The surface considered here lies on the cell cycle checkpoint control protein RAD9A from Percomorphaceae, in a sequence that may represent a single domain. It comprises a helix bearing both nonpolar and basic side chains, a neighbouring β-strand rich in aromatic residues, and the short segments flanking that strand.

Target sequence: LSCLCVCGWVCLYRPVLAKAIHSLSRIGDDLYVEPQEDGLALRSVNSSRSAYACFLFAPLFFSRYSTTSGDNFRCKMAIKSVQSVFRSLTTLEKTVEKCHIDLDEQKNRLTFTLHCKHGISHSLYSQIIQGVFHR

Starting sequence of the 64-residue minibinder: EDKRRKQKIWVIKVPKDKKGLVLFDMYLDKDDSEDLKEILKEMIKLLKELKEEIEKIFRKFLKE

The predicted pose of the binder on its target:
């Protein structure tokens, strides 16, 4: 397990990520999540592979950004599942102080851990359909 | 001719060099139907909305 990134000020960052995800959902049904040294890449491709789009979120976008040393992990998940997580974040965002986003390779999911006021925590996740490591 | 293969990349950049907070790249192969034209129109609108949200973040940082 490794912490991929941490978002502070969820109410400012969630709208950007949510709109990027929504934009990608107009291209295809799958979201490719590709942590890179220069940032977090989110991609989608249409079924005929005649169109694709990519958003790259530089490390400065996050309060903390780190990738697993020595490995490049890429994964695919249903974009609707990710959108569902972001809808839940909208409901909770006023109480959330920070959000940890982690790749859980053992459980094959992208986990969003919300640290809320008064020590309360919530976990949300999106199931990974396919994971690929590149060297 | 080359326009039909590529969409422009636009970003909100930190003043130093070409690095930005969020970079967008899109490829669109031509000859596709009116459906792709409608998707492109919607994408342009969504990118404008995204730019506005990113600008809110910059405004917050500049005040601090």
């Amino acid at each position: 397990l490794s912490c991929l990134c941490v978002c502070g000020w969820v109410c400012l960052y969630r709208p950007v990520l949510a709109k990027a995800i929504h934009s990608l959902s107009r291209i295809g049904d799958d979201l490719y999540v590709e942590p890179q040294e220069d940032g977090l890449a989110l991609r989608s491709v249409n079924s005929s592979r005649s169109a694709y789009a990519c958003f790259l979120f530089a490390p400065l976008f996050f309060s903390r950004y780190s990738t697993t040393s020595g490995d490049n992990f890429r994964c695919k998940m249903a974009i609707k599942s990710v959108q569902s997580v972001f809808r839940s974040l909208t409901t909770l965002e006023k109480t959330v102080e920070k959000c940890h986003i982690d790749l859980d390779e053992q459980k094959n999911r992208l986990t969003f851990t919300l640290h809320c006021k008064h020590g309360i925590s919530h976990s949300l996740y999106s199931q990974i359909i396919q994971g690929v490591f590149h060297r | 001719e080359d326009k039909r293969r590529k969409q422009k990349i636009w970003v909100i950049k930190v003043p130093k060099d070409k690095k930005g907070l969020v970079l967008f790249d899109m490829y669109l192969d031509k000859d596709d139907s009116e459906d792709l034209k409608e998707i492109l129109k919607e994408m342009i609108k969504l990118l404008k909305e995204l730019k506005e949200e990113i600008e809110k973040i910059f405004r917050k940082f500049l005040k601090e």

All structures and effects on binding are computed rather than measured.

## Trial 1

Introduced into the starting binder, I9F+L21W+V22L+L23K gives a predicted affinity that is improved. The starting design cannot be placed reliably on the target, whereas the variant pairs its second strand with the target's strand. Binder W21 and K23 form backbone hydrogen bonds with target A58 and L56, respectively. W21 also rests on target L60, and binder L22 lies against target F55 and F57, while binder F9 makes no stable contact. Strand pairing backed by nonpolar packing plausibly explains the gain, though no single substitution can be credited. All four enter the running best.

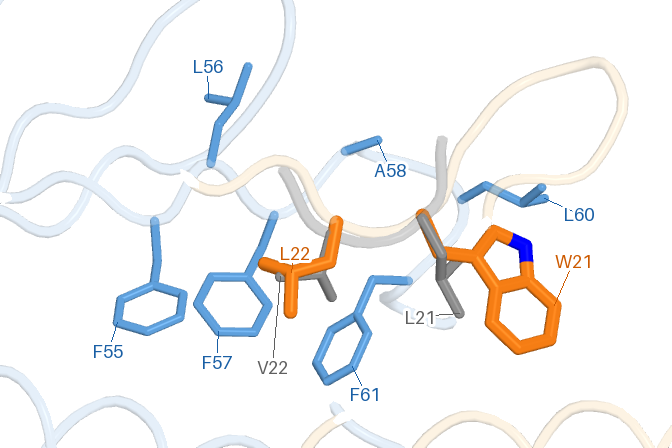
L21W and V22L beside target F55, F57, A58 and L60, with old side chains in gray, new ones in orange and target residues in blue. Only one of the repeated predictions is pictured each time, with dashes for its possible hydrogen bonds; the text counts only contacts that most of the models share.

## Trial 2

The K6R+L22Y+Y27W+E49S variant's affinity is predicted to sink below that of the running best. Beforehand, binder L22 meets target F55 and F57, binder Y27 pairs with target Y52, which binder K6 grazes, and binder E49 forms a salt bridge with target K19. The variant has no dependable placement. Serine cannot keep the salt bridge and the larger rings may crowd the strand, but these effects are not separated.

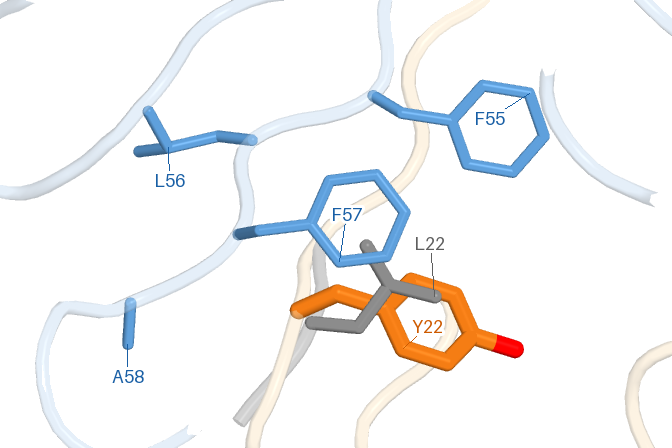
L22Y beside target F55, L56, F57 and A58.

## Trial 3

For the K23I+F24G+L50V+I54M variant, the computed affinity declines sharply. In the running best, binder K23 pairs with target L56 and binder F24 covers target A53 and F55, while L50 and I54 of the binder helix meet target V16. With strand and helix altered together and no credible complex to inspect, the cause remains open.

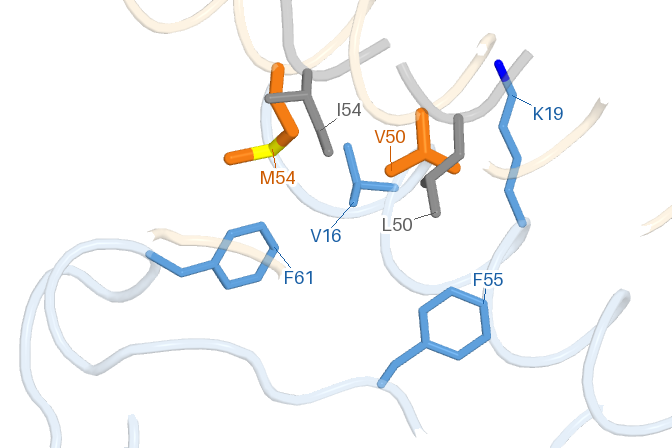
L50V and I54M near target V16, K19, F55 and F61.

## Trial 4

Introduced alone, F24W compromises the predicted affinity. The binder's phenylalanine sits against target A53 and F55, but with tryptophan the binding mode becomes uncertain. Since both side chains are aromatic, the larger indole probably fits this space poorly.

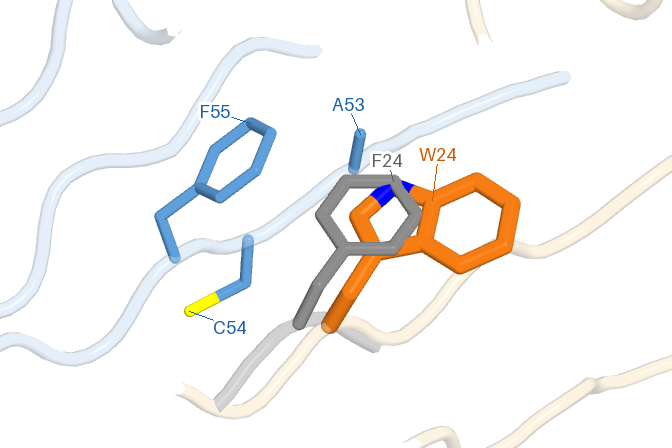
F24W beside target A53, C54 and F55.

## Trial 5

The E42R+I57K variant's affinity is expected to fall below that of the running best. On the binder helix, E42 forms a salt bridge with target R26, and I57 contacts target L12 and Y13. The variant cannot be positioned with confidence. Either substitution could be responsible, as one would bring like charges together and the other would put a charge on a nonpolar patch.

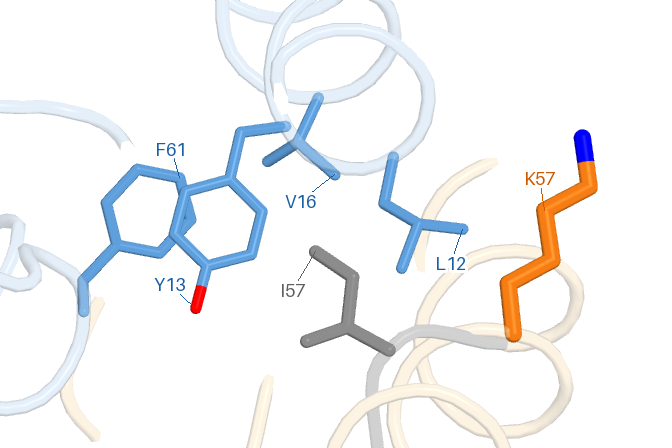
I57K, laid onto the earlier design's pose, near target L12, Y13, V16 and F61.

## Trial 6

For the F24G variant, the modelled affinity declines. Glycine removes the ring that covers target A53 and F55, and no reliable complex emerges. Its flexible backbone may also weaken the binder strand. Together with F24W, this suggests that phenylalanine is close to the size the site accepts.

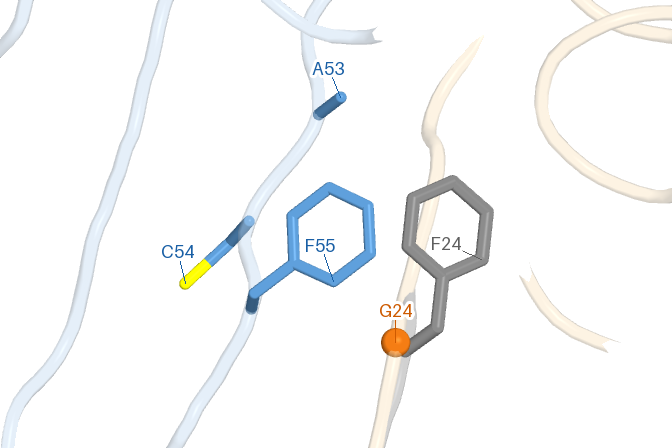
F24G beside target A53, C54 and F55.

## Trial 7

Introduced into the binder, K19E+D25E gives a predicted affinity that is conserved. Binder residue 19 only brushes target L60 with either charge, and residue 25 keeps its backbone hydrogen bond to target C54. The tolerance probably reflects how little either side chain engages the target. Neither substitution is retained.

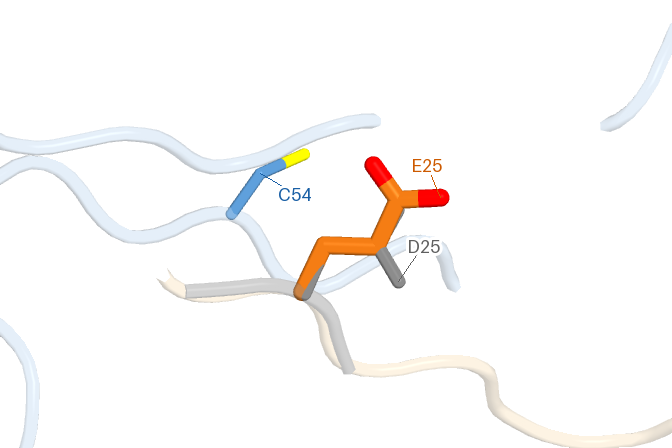
D25E beside target C54.

## Trial 8

The F24W+L36W+E53F+I57F variant's computed affinity drops below that of the running best. Along the original binder helix, L36 skims target N46, S50 and A51, E53 meets target P15 and K19, and I57 meets target L12 and Y13. The variant yields no trustworthy arrangement. Because F24W is already unfavourable alone, little can be concluded about the other three rings.

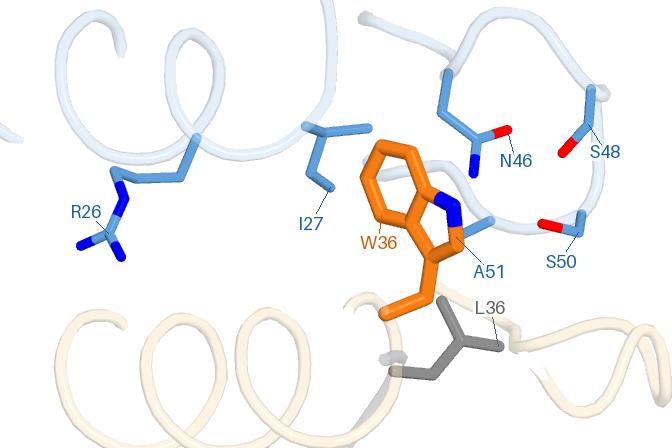
L36W near target N46, S50 and A51.

## Trial 9

For the G20L+L62K variant, the predicted affinity improves greatly. In the binder's second strand, G20 scarcely reaches target A58 and L60, whereas leucine packs against A58. Binder W21 also gains target Y13 and V16, and binder V14 gains target L60, although binder E49 loses its packing on target K19. Binder residue 62 has no lasting contact in either form, so added nonpolar packing at position 20 is the likelier cause, though it is not isolated. Both substitutions are carried forward.

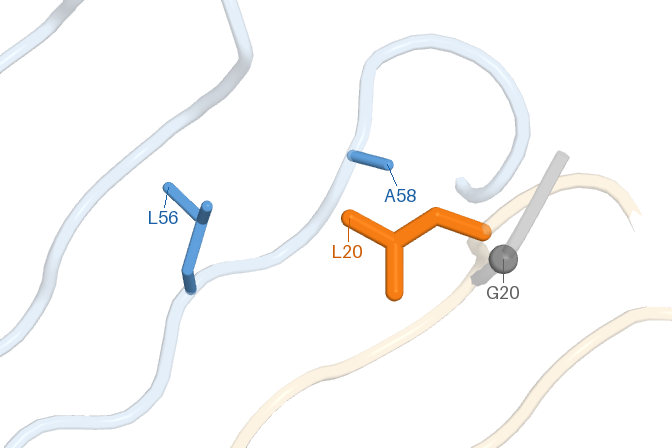
G20L beside target L56 and A58.

## Trial 10

Introduced into the new running best, I57V severely compromises the modelled affinity. Isoleucine on the binder helix spans target L12 and Y13, while valine, one carbon smaller, reaches only Y13. Contacts also rearrange on the binder strand, where L20 leaves target A58 for Y13, L60 and F61. Isoleucine's extra reach appears to matter.

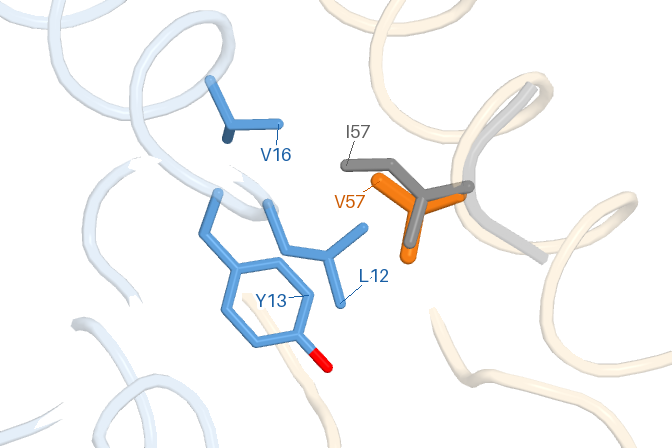
I57V near target L12, Y13 and V16.

## Trial 11

The I54M+I57V variant's affinity is predicted to sink below that of the running best. Binder M54 keeps isoleucine's contact with target V16 and adds target F61, and binder V57 here retains both target L12 and Y13. The loss is smaller than with I57V alone, suggesting that the longer methionine partly compensates for the shorter valine.

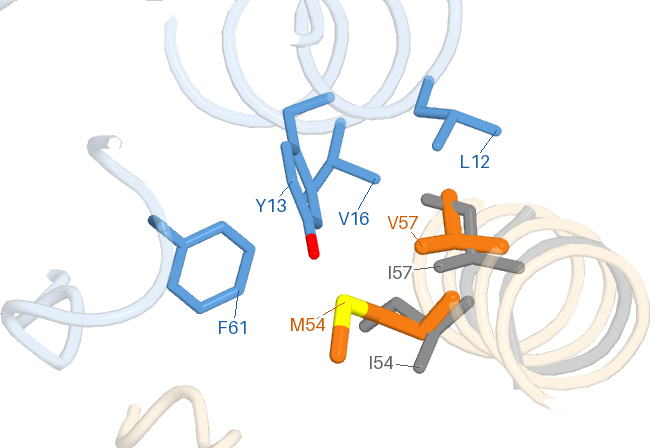
I54M and I57V near target L12, Y13, V16 and F61.

## Trial 12

For the L20F+E53R variant, the computed affinity declines steeply. Binder residue 20 keeps target A58 and adds L56, while binder residue 53 keeps target P15 and adds V16. However, binder W21, L36 and I39 lose their packing on target V16, S50 and A51, respectively. The bulkier residues may unsettle the wider fit, and arginine may be repelled by target K19.

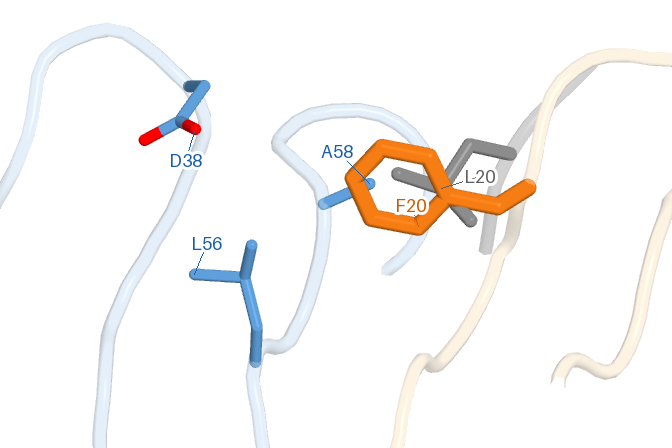
L20F near target D38, L56 and A58.

## Trial 13

Introduced into the binder, L28I+L46F gives a predicted affinity that is much reduced. On the binder strand, L28 rests on target A51, but isoleucine only grazes S50 and A51. On the binder helix, L46 meets target H22, S23 and R26, and phenylalanine loses R26. Both replacements are nonpolar, which points to shape as the problem at one or both sites.

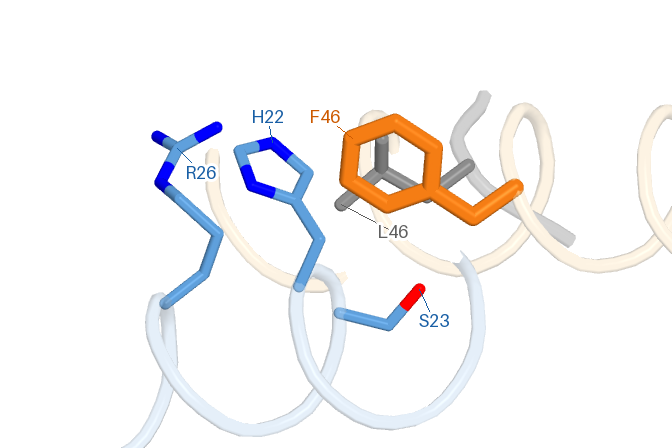
L46F beside target H22, S23 and R26.

## Trial 14

The L20F+L22I+K23W+I54G variant's expected affinity falls far below that of the running best. Binder residues 20 and 22 trade target A58 and F55, respectively, for target F61. Binder W23 keeps the backbone bond to target L56 and adds packing there, but binder G54 all but loses target V16. Glycine also tends to destabilise helices, making it a plausible but unproven contributor.

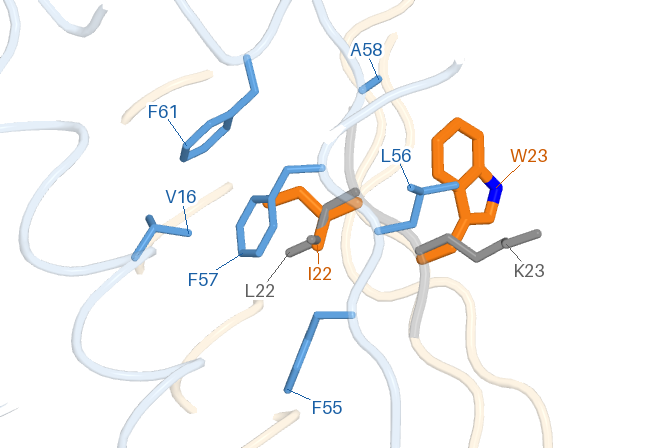
L22I and K23W near target F55, L56, F57 and F61.

## Trial 15

For the K19G+F61Q variant, the modelled affinity declines markedly. In the running best, binder K19 lies against target L60 and binder F61 against target Y13. Glycine and glutamine make only glancing contacts with these regions, so lost nonpolar packing at either position could account for the result.

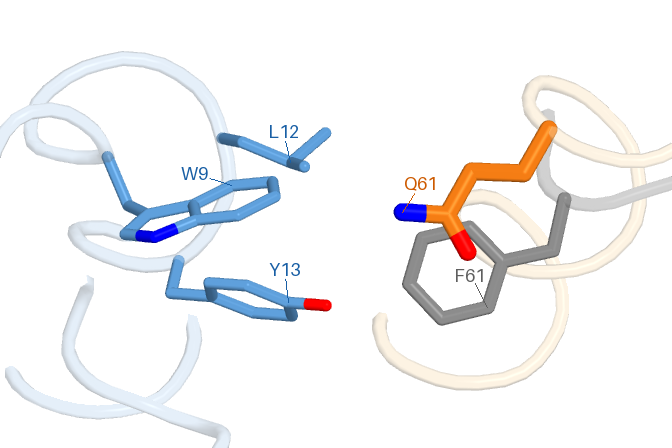
Binder substitution F61Q near target W9, L12 and Y13.

## Trial 16

Introduced alone, L50V gives a predicted affinity that is improved. Leucine on the binder helix touches target V16, K19 and F55, and valine keeps only the last two. Nearby contacts shift: binder K18 gains target L60, and binder L20 exchanges target A58 for Y13 and L60. The smaller residue may let the binder settle differently, but similar shifts accompany losses in other trials, so the contacts do not fully explain the gain. L50V is carried forward, and its earlier appearance in trial 3 shows how a combination can conceal a potentially useful substitution.

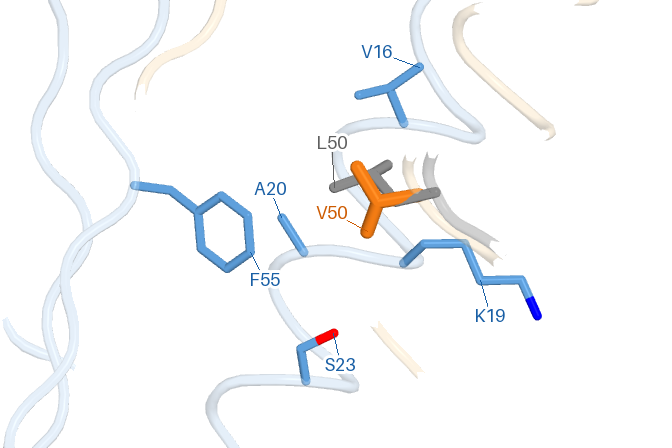
L50V among target V16, K19, A20, S23 and F55.

## Trial 17

The L36N variant's affinity is predicted to sink far below that of the running best. Leucine on the binder helix packs against target S50, whereas asparagine forms a hydrogen bond with it. That bond may not repay the lost packing and the cost of removing water from an amide. Farther away, binder L20 also loses target Y13 and L60.

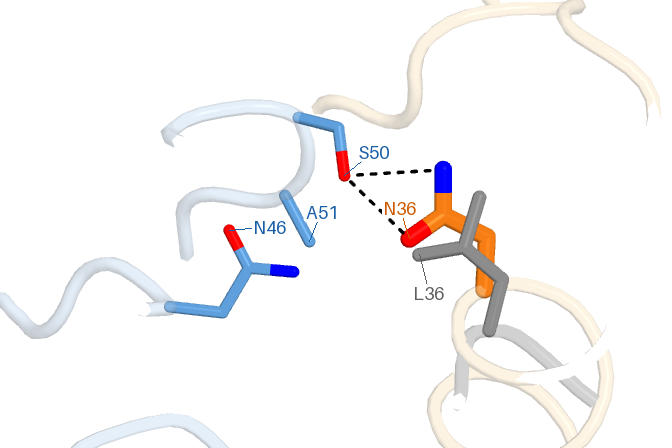
L36N beside target N46, S50 and A51.

## Trial 18

For the K19P+Y27V variant, the computed affinity declines sharply. Proline gives up binder K19's faint contact with target L60, while valine preserves both the backbone bond and the packing of binder Y27 with target Y52. The binder shifts, however, and its L20 loses target Y13, L60 and F61. Proline's constrained backbone or the missing aromatic ring could underlie this movement.

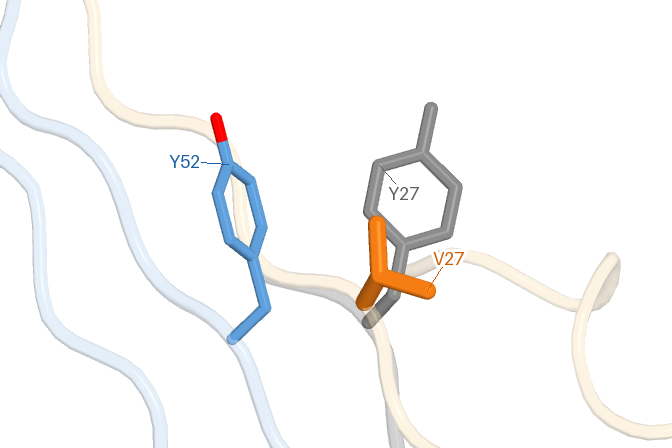
Y27V beside target Y52.

## Trial 19

Introduced into the binder, F24G+I39L gives a predicted affinity that is severely compromised. Beforehand, binder F24 covers target A53 and F55, and I39 on the binder helix meets target N46 and A51. Afterwards, the complex cannot be modelled reliably. The loss agrees with the earlier result for F24G, leaving the effect of I39L unknown.

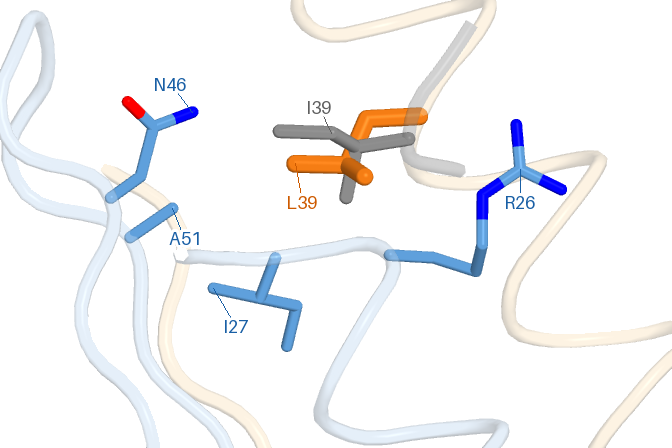
I39L near target R26, I27, N46 and A51.

## The resulting interface

The best design overall comes from trial 16 and carries I9F+G20L+L21W+V22L+L23K+L50V+L62K. Its interface is modelled with confidence, and its predicted binding is far better than that of the start.

Final sequence: EDKRRKQKFWVIKVPKDKKLWLKFDMYLDKDDSEDLKEILKEMIKLLKEVKEEIEKIFRKFKKE

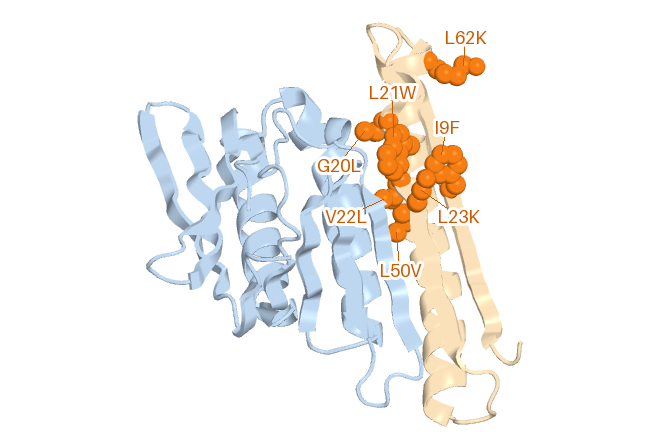
The final complex, with the target in pale blue, the binder in pale orange and side chains that differ from the start as orange spheres.

The predictions favour a binder that pairs one strand with the target and lays a helix alongside. Binder residues 21, 23, 25, 27 and 29 form backbone hydrogen bonds with target A58, L56, C54, Y52 and S50, respectively. Nonpolar side chains support this pairing: leucine at 20 against target Y13, L60 and F61, tryptophan at 21 and leucine at 22 around target F57, and phenylalanine at 24 over target A53 and F55.

On the binder helix, the favoured design has aliphatic residues of particular sizes, with leucine at 36 and 46, valine at 50, and isoleucine at 39, 54 and 57. Glutamates at 42 and 49 pair with target R26 and K19, although their value is not tested separately. Single substitutions argue most directly against glycine or tryptophan at 24, asparagine at 36 and valine at 57. Combinations add weaker warnings against extra aromatic bulk, new positive charges facing the target helix, and glycine or proline at contacting positions.